# Mutating an antibody Fv against a TusA family sulfurtransferase

The target is a bacterial sulfurtransferase of the TusA family.

Target sequence: MKPKADHYLDLRGIIPPISLLKVTQMFREMKPNEILEILGRDPDTRTDMFKILPDFAYDLIVMEEMEQDASYRVQVKKRTDIRNK

Starting Fv, with the heavy and light chains each numbered sequentially: VH: QVQLVQSGSELKKPGASVRISCKASGYSITDHPMNWVRQAPGQGLEWMGWIYADAGEPTYAQAFTGRFVFSLDTSVNTAYLQINSLEAGDTAVYYCARSDKELGRALAYWGQGTLVTVSS VL: QSALTQPPSASGSPGQSVTISCTGTSSEILSFFFLSWYQQHPGSAPKLIIYELSKRPSGVPDRFSGSKSGNTASLTVSGLQAEDEADYYCSSLAVNNKYVFGGGTKLTVL

Here is the predicted structure of the unmutated complex.
Amino acid sequence: MKPKADHYLDLRGIIPPISLLKVTQMFREMKPNEILEILGRDPDTRTDMFKILPDFAYDLIVMEEMEQDASYRVQVKKRTDIRNK
Amino acid sequence: QVQLVQSGSELKKPGASVRISCKASGYSITDHPMNWVRQAPGQGLEWMGWIYADAGEPTYAQAFTGRFVFSLDTSVNTAYLQINSLEAGDTAVYYCARSDKELGRALAYWGQGTLVTVSS
Amino acid sequence: QSALTQPPSASGSPGQSVTISCTGTSSEILSFFFLSWYQQHPGSAPKLIIYELSKRPSGVPDRFSGSKSGNTASLTVSGLQAEDEADYYCSSLAVNNKYVFGGGTKLTVL
């Protein structure tokens, strides 16, 4: 059974700069222990989101690739032990 | 140019303590996690854990919870590994290594290693 | 036991290709997105040769390549040279921001 996420972003069809802003803004607004699910298609955006998020600020829970249309599904859980940043 | 320079080899008796230093240059140690990796003679690499100024407590691999202590001294840009109550099985080379999120959080920079020998 | 399993040895002749496998054996390894490979010569520190499954850092020859199939990642060394004789380790970020190393593979150039 897939974990339910508290927040959802569908980035398919959204250009990369806007996609990264949406991820950053959502992550900043999340409460600790909340899960964000991201559905996307652009692999460069997936790579870049892990570069813009702080290394220790989240746990990666789900990373799936869909063979039919090369889309991906990512779940990140915001950690509780992050310092004021 | 990022560089990690570790303290010299140590010869210790069982029960003693040792502290290994890892002095960083070319960046601030507050900007990236510092990892410690053990390699016993003739054996593979074993991740011990990491420390990062922006995180709370250091993260230790399960086998290294207890006698192993990571710390930072940001005033001298240096990371430390202290091993307490040394045992013969602690004989190994200990590496510091920096992870980098621009490189998929891989360990891109390594110190030269510090040999700790525990012998009676 | 490691969550990443490698064969203990591999060998090839100069000019040939050799593939070293790294198989995920635990749910703690979520995907190979964060998989990296390290080369270690005797007496030296490990050197990063592949990150993010298939990318090469600057200065690493393109005869080193990484890929995956299912639960198995592979490092391929083509055009094998004498200096490629070394130990090779895969590694991945696991749950809770921990790392795992494979047990290592000794590559011999015949």
């Amino acid at each position: 059974m897939k974990p339910k996420a508290d927040h959802y972003l569908d980035l398919r069809g959204i250009i990369p700069p806007i996609s990264l802003l949406k991820v950053t803004q959502m992550f900043r607004e999340m409460k600790p222990n909340e899960i964000l699910e991201i559905l996307g298609r652009d692999p460069d955006t997936r790579t870049d989101m892990f570069k813009i998020l702080p290394d220790f600020a989240y746990d990666l829970i789900v990373m799936e690739e869909m063979e039919q249309d090369a889309s991906y599904r990512v779940q990140v859980k915001k950690r509780t032990d992050i310092r004021n940043k | 140019q990022v560089q990690l320079v570790q303290s010299g080899s140590e010869l210790k008796k069982p029960g003693a303590s040792v502290r290994i230093s890892c002095k960083a240059s070319g960046y601030s140690i507050t900007d990236h996690p510092m990892n410690w990796v053990r390699q016993a003679p003739g054996q593979g690499l074993e991740w011990m854990g990491w420390i990062y100024a922006d995180a709370g407590e250091p993260t230790y691999a399960q086998a290294f919870t207890g006698r192993f202590v990571f710390s930072l001294d940001t005033s001298v840009n240096t990371a430390y590994l202290q091993i307490n109550s040394l045992e013969a099985g602690d004989t190994a080379v200990y590496y510091c290594a920096r992870s980098d999120k621009e490189l998929g959080r891989a360990l891109a920079y390594w110190g030269q290693g510090t040999l700790v020998t525990v012998s009676s | 036991q490691s969550a990443l399993t490698q064969p203990p040895s591999a060998s090839g002749s100069p000019g040939q290709s050799v593939t070293i496998s790294c198989t995920g054996t635990s749910s703690e390894i979520l995907s190979f997105f964060f998989l990296s490979w390290y080369q270690q010569h005797p007496g030296s520190a490990p050197k990063l040769i592949i990150y993010e499954l298939s990318k090469r850092p600057s200065g690493v020859p393109d005869r080193f390549s990484g890929s995956k199939s299912g639960n198995t990642a592979s490092l391929t060394v083509s055009g094998l040279q004498a200096e490629d004789e070394a130990d090779y380790y895969c590694s991945s970020l696991a749950v809770n921001n921990k790392y795992v190393f494979g047990g290592g593979t000794k590559l011999t150039v015949l």

All structures and binding effects here are computed predictions, and none is an experimental measurement.

## Heavy R105->V + light L30->I

Q: Heavy R105 hydrogen-bonds to target Y58, and light L30 rests against target L60 and I61. Does R105->V + L30->I improve binding?

A: No, predicted binding is worse. I30 keeps the leucine's partners, but V105 makes no lasting contact, and heavy E102 leaves target K51. Valine's short reach is the likelier cause.

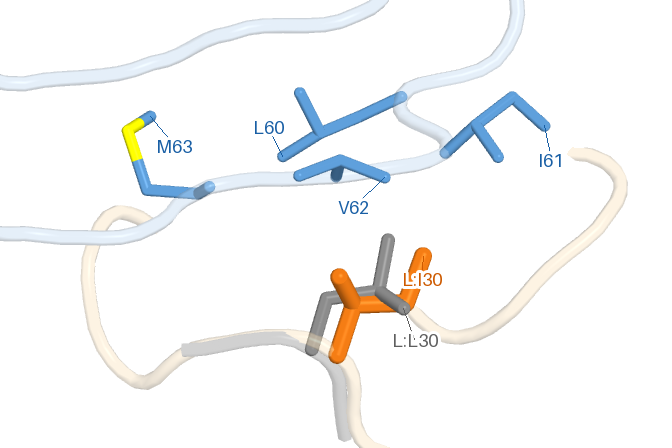
Light L30->I near target L60, I61, V62 and M63, with the old side chain gray, the new one orange and target residues blue. In every panel, a dashed line is a polar contact in that particular model; only those that persist from model to model count as bonds in the text.

## Heavy R105->Q + light S31->T

Q: Light S31 lies against target M63. Tell me whether S31->T affects binding when heavy R105->Q also replaces the arginine bonded to target Y58.

A: It doesn't appear to in the model, so the working design stays. Q105 hydrogen-bonds to target D55 and leans on F56, while T31 meets target L60. Neighboring contacts come and go, perhaps canceling out.

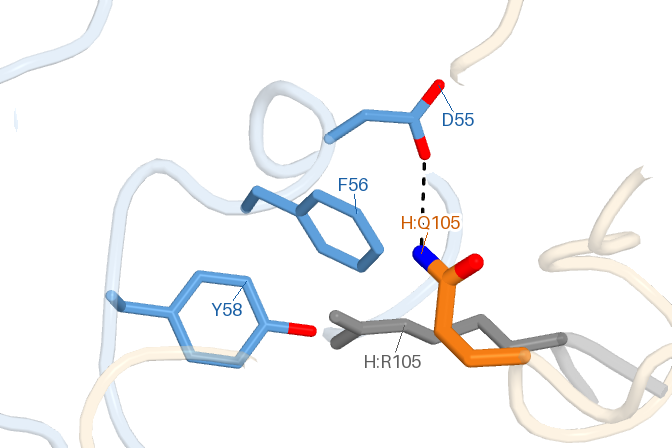
Heavy R105->Q with target D55, F56 and Y58.

## Light L30->A + light N97->D

Q: Light L30 covers target L60 and I61, and light N97 hydrogen-bonds to the backbone of target Y58. Would you expect L30->A + N97->D to loosen the hold?

A: Yes, it is predicted to loosen. A30 only grazes target M63, and D97 puts a negative charge near target D59. Lost hydrophobic contact and repulsion could both contribute.

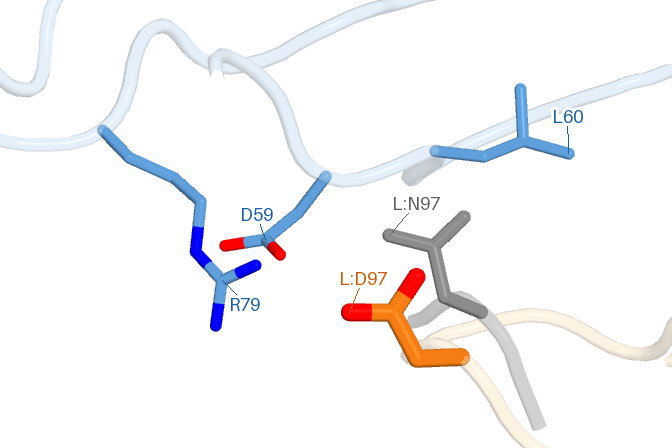
Light N97->D with target D59, L60 and R79, the old binder overlaid on the new pose.

## Heavy D54->G + light N97->D

Q: Heavy D54 sits against target F56, and light N97 bonds to the target's Y58 backbone. Does D54->G + N97->D improve binding?

A: No, computed binding weakens. G54 just brushes target R83. D97 forms a salt bridge with target R79, but it lies near the like-charged D59 and loses the backbone bond, apparently a poor trade.

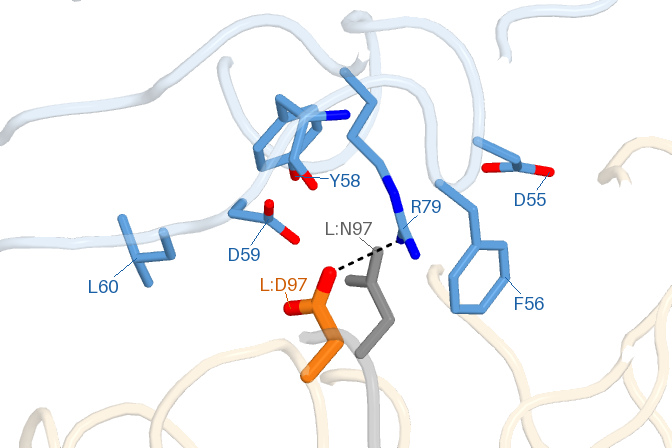
Light N97->D among target F56, Y58, D59 and R79.

## Heavy A55->D + light N97->R

Q: The backbone of heavy A55 hydrogen-bonds to target R83, while light N97 holds the target's Y58 backbone. Tell me whether A55->D + N97->R affects binding.

A: It seems to: predicted binding weakens. Both bonds disappear, and heavy D55 only skims the target. R97 reaches target F56 but approaches the positive R79. With opposite charges nearby on the target, light 97 may be an awkward place for either sign.

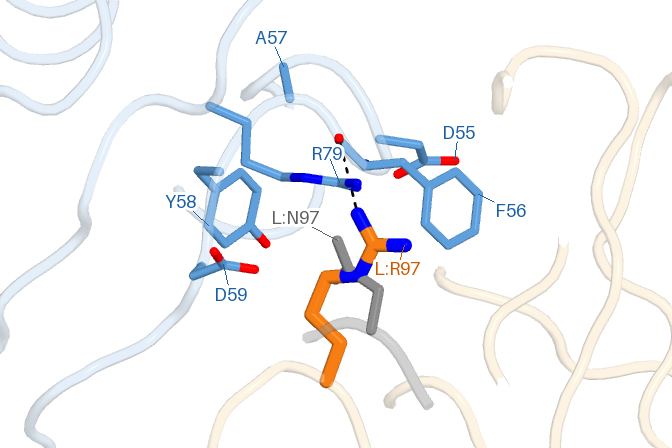
Light N97->R among target F56, Y58, D59 and R79.

## Heavy D54->G + heavy R105->G

Q: Heavy D54 touches target F56, and heavy R105 bonds to target Y58. Would you expect D54->G + R105->G to loosen the hold?

A: Yes, the predicted hold is far looser, and the model cannot place the binder reliably. Glycine removes these side chains and adds flexibility, which may unsettle both loops.

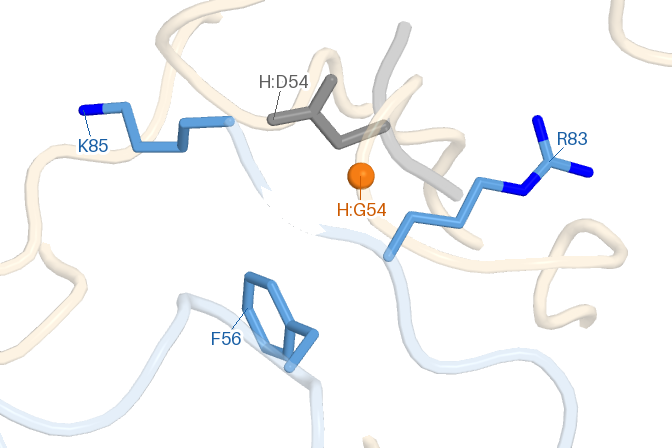
Heavy D54->G with target F56, R83 and K85.

## Heavy P33->R + light F34->N

Q: Heavy P33 grazes target D55, and light F34 nestles against target F50 and L60. Does P33->R + F34->N improve binding?

A: No, predicted binding is much worse. The pose is too uncertain for contacts to explain it, though asparagine seems a poor match for that hydrophobic patch.

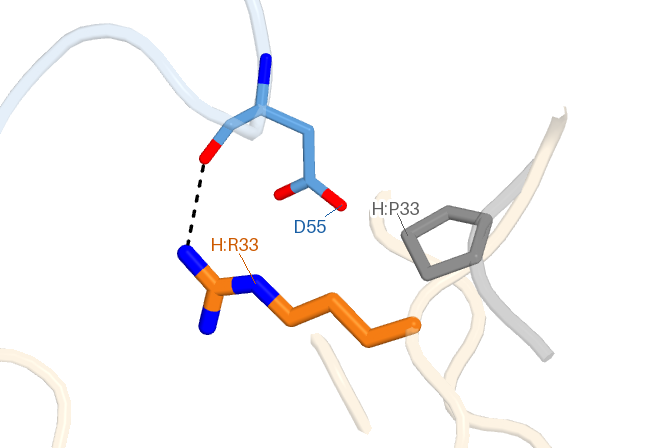
Heavy P33->R beside target D55.

## Heavy A55->D + light N97->L

Q: Heavy A55 bonds through its backbone to target R83, and light N97 bonds to the target's Y58 backbone. Tell me whether A55->D + N97->L affects binding.

A: It seems to: modelled binding weakens. Heavy D55 meets target I82, L97 rests on target Y58 and L60, and heavy R105 gains a salt bridge to target D55. These apparently cannot replace the lost hydrogen bonds.

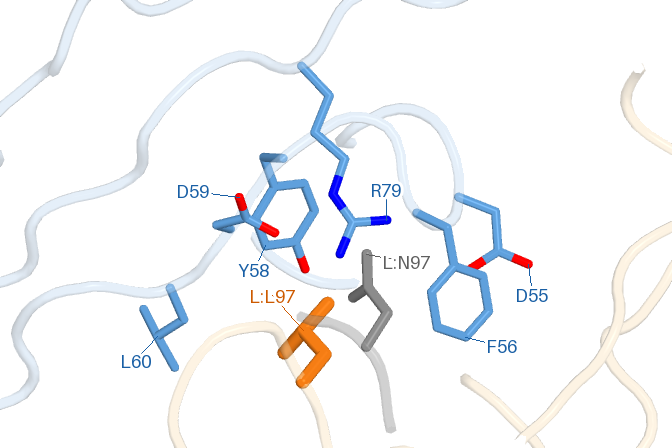
Light N97->L near target Y58, D59 and L60.

## Heavy D54->E + light E52->Q

Q: Heavy D54 contacts target F56, while light E52 lightly touches target T47 and K51. Would you expect D54->E + E52->Q to loosen the hold?

A: No, the predicted hold is about the same, and neither mutation is kept. E54 only brushes target R83, while Q52 hydrogen-bonds to target T47, possibly offsetting the lost contact.

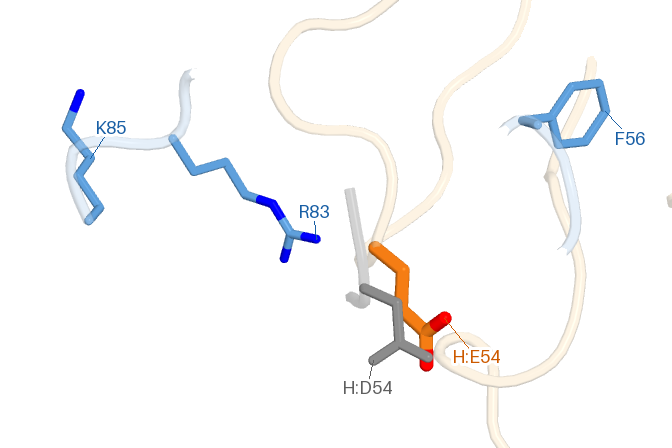
Heavy D54->E with target F56, R83 and K85.

## Heavy D54->S + light F34->I

Q: Heavy D54 leans on target F56, and light F34 on target F50 and L60. Does D54->S + F34->I improve binding?

A: No, it is predicted to be worse. No trustworthy pose emerges, so the contacts offer no explanation.

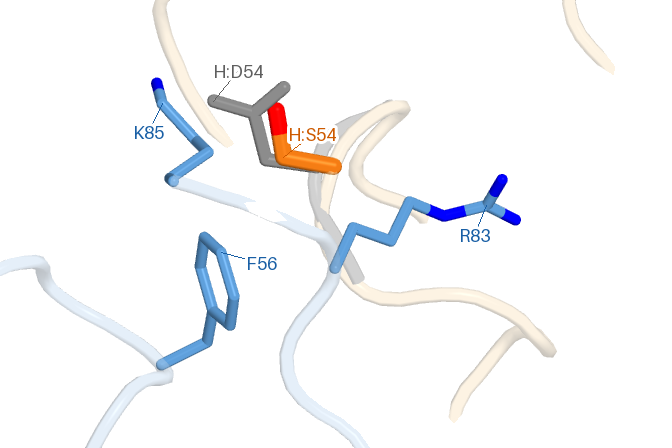
Heavy D54->S with target F56, R83 and K85, the variant overlaid on the earlier design's pose.

## Light F34->I + light N96->G

Q: Light F34 spans target F50 and L60, while light N96 grazes target D59. Tell me whether F34->I + N96->G affects binding.

A: It seems to: computed binding weakens. I34 loses target F50 and scarcely reaches L60, and G96 has no lasting partner. Hydrophobicity alone may not substitute for the broad phenyl ring.

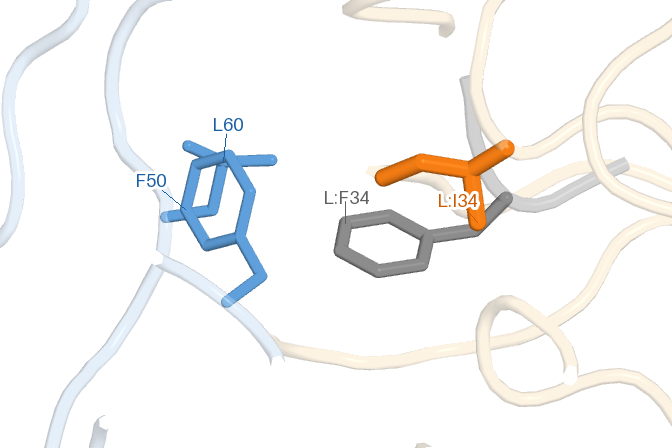
Light F34->I with target F50 and L60.

## Light E52->L + light N96->Y

Q: Light E52 skims target T47 and K51, and light N96 skims target D59. Would you expect E52->L + N96->Y to loosen the hold?

A: No, it is predicted to tighten, and this becomes the working design. L52 only brushes target T47. Y96 lies against target D59 and I61 and makes a backbone-to-backbone hydrogen bond with L60. Engaging this strand may help, but the mutations cannot be credited separately.

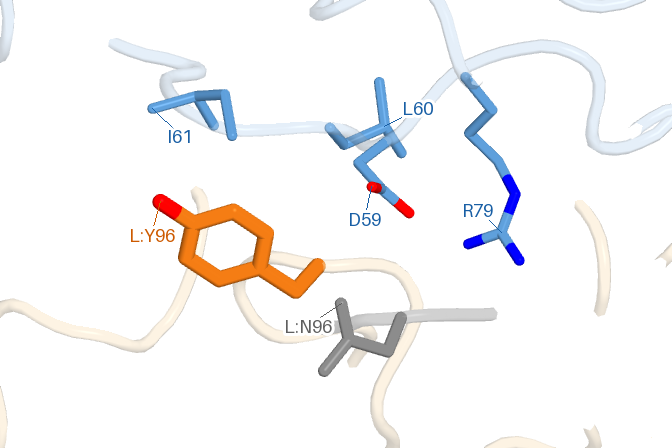
Light N96->Y with target D59, L60, I61 and R79.

## Light L93->I + light Y96->L

Q: Light L93 has no lasting target contact, while light Y96 lies along the target's D59 to I61. Does L93->I + Y96->L improve binding?

A: No, the prediction is roughly neutral, so L93 and Y96 stay. I93 remains unengaged, L96 only grazes target D59, and light K68 loses a salt bridge to target E65. The contacts don't explain this tolerance, which suggests tyrosine is not essential.

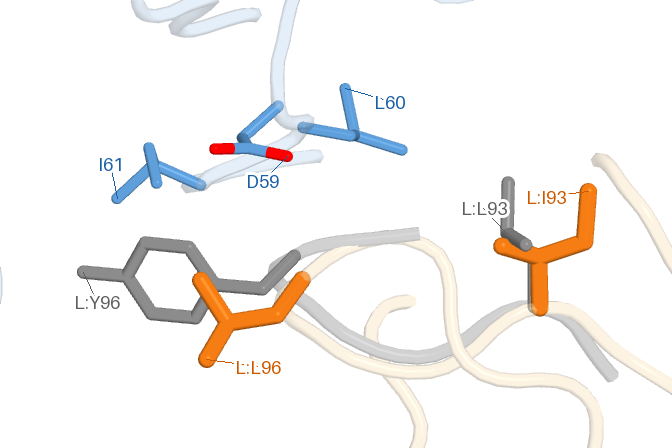
Light Y96->L + light L93->I with target D59, L60 and I61.

## Heavy A55->S + heavy R105->M

Q: In the working design, heavy A55 now skims target D81, I82 and R83, and heavy R105 rests on target F56. Tell me whether A55->S + R105->M affects binding.

A: It seems to: predicted binding improves, and both mutations carry forward. S55 brushes target R79 and D81, while M105 settles against target F50, a plausible partner for its flexible, nonpolar chain. New hydrogen bonds from heavy H32 to target D55 and from light N97 to the target's L60 backbone may also help.

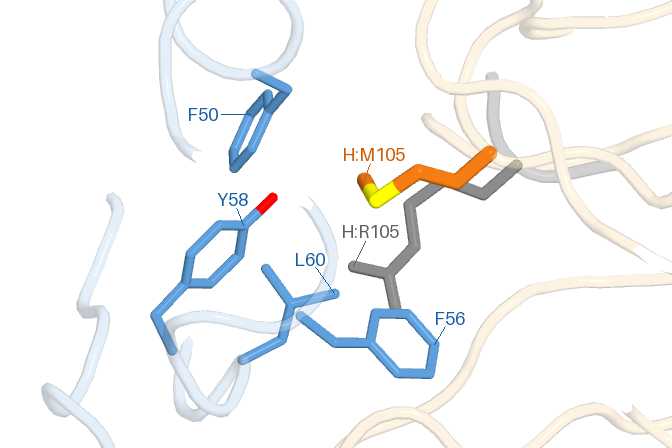
Heavy R105->M with target F50, F56, Y58 and L60.

## Heavy Y52->F + heavy M105->H

Q: Heavy Y52 sits against target F56, and heavy M105 against target F50. Would you expect Y52->F + M105->H to loosen the hold?

A: No, the predicted hold is much tighter, and both join the working design. F52 meets target D55, while H105 hydrogen-bonds to that aspartate and rests on target F56. Heavy D54 and G56 gain backbone bonds to target R83 and D81, and light S31 bonds to the target's M63 backbone, though some other contacts vanish.

A polar ring plausibly suits an acid beside an aromatic. Yet Q105 reached the same partners without a predicted gain, so the wider rearrangement may matter too.

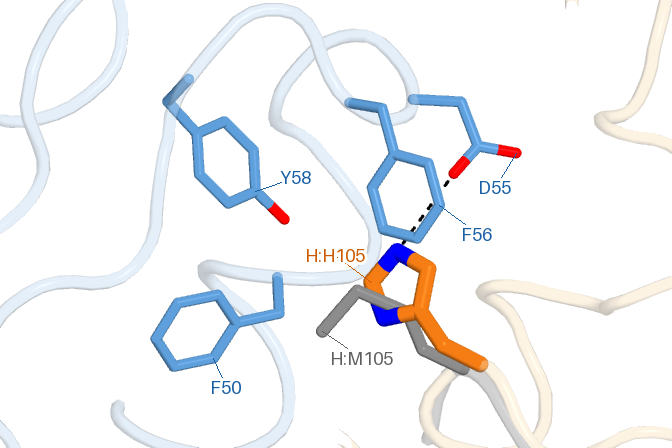
Heavy M105->H with target F50, D55, F56 and Y58.

## Light L30->Y + light F34->Q

Q: Light L30 now covers target L60, V62 and M63, and light F34 covers target F50 and L60. Does L30->Y + F34->Q improve binding?

A: No, predicted binding is far worse. Y30 shifts to target I61, Q34 scarcely reaches target L60, and light L93 and Y96 lose contacts along that strand. Added bulk and polarity probably disrupt the hydrophobic fit.

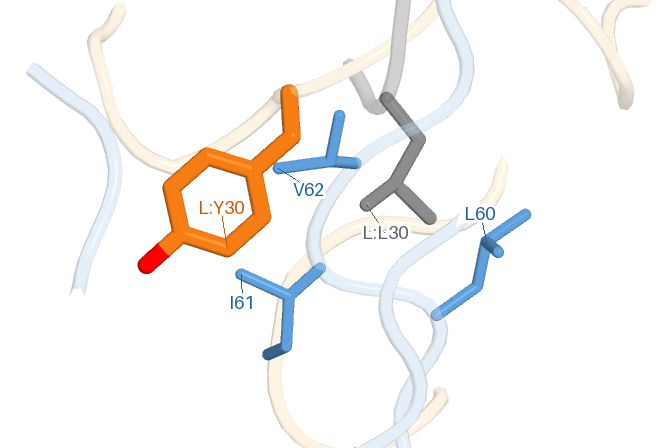
Light L30->Y with target L60, I61 and V62, the old binder overlaid on the new pose.

## The resulting design

The best design carries heavy Y52->F + A55->S + R105->H and light E52->L + N96->Y. It is predicted to bind far better than the start, with a confidently modelled interface.

Its sequence: VH: QVQLVQSGSELKKPGASVRISCKASGYSITDHPMNWVRQAPGQGLEWMGWIFADSGEPTYAQAFTGRFVFSLDTSVNTAYLQINSLEAGDTAVYYCARSDKELGHALAYWGQGTLVTVSS VL: QSALTQPPSASGSPGQSVTISCTGTSSEILSFFFLSWYQQHPGSAPKLIIYLLSKRPSGVPDRFSGSKSGNTASLTVSGLQAEDEADYYCSSLAVYNKYVFGGGTKLTVL

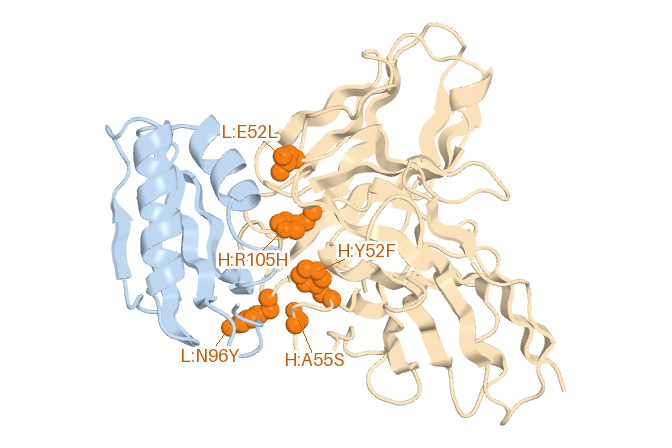
The whole final complex, with the target pale blue, the binder pale orange and side chains that differ from the start as orange spheres.

## What this target wants

The predictions favor hydrophobic cover for target F50, L60 and M63, supplied by light L30, F33 and F34. Along the target strand, they favor the neutral amide of light N97 bonding to the backbone, with tyrosine or leucine at light 96.

Around target D55 and F56, they favor the rings of heavy W50, F52 and H105, with histidine also offering a hydrogen bond. Heavy K101 bonds to the target's K51 and L53 backbone, while the backbone of heavy 53, 54 and 56 engages target D81 and R83.

The models disfavor designs that replace light L30 or F34, put a charge or leucine at light 97, shrink heavy D54, or place aspartate at heavy 55, arginine at heavy 33, or valine or glycine at heavy 105. Because the mutations come in pairs, each single-position preference remains an inference.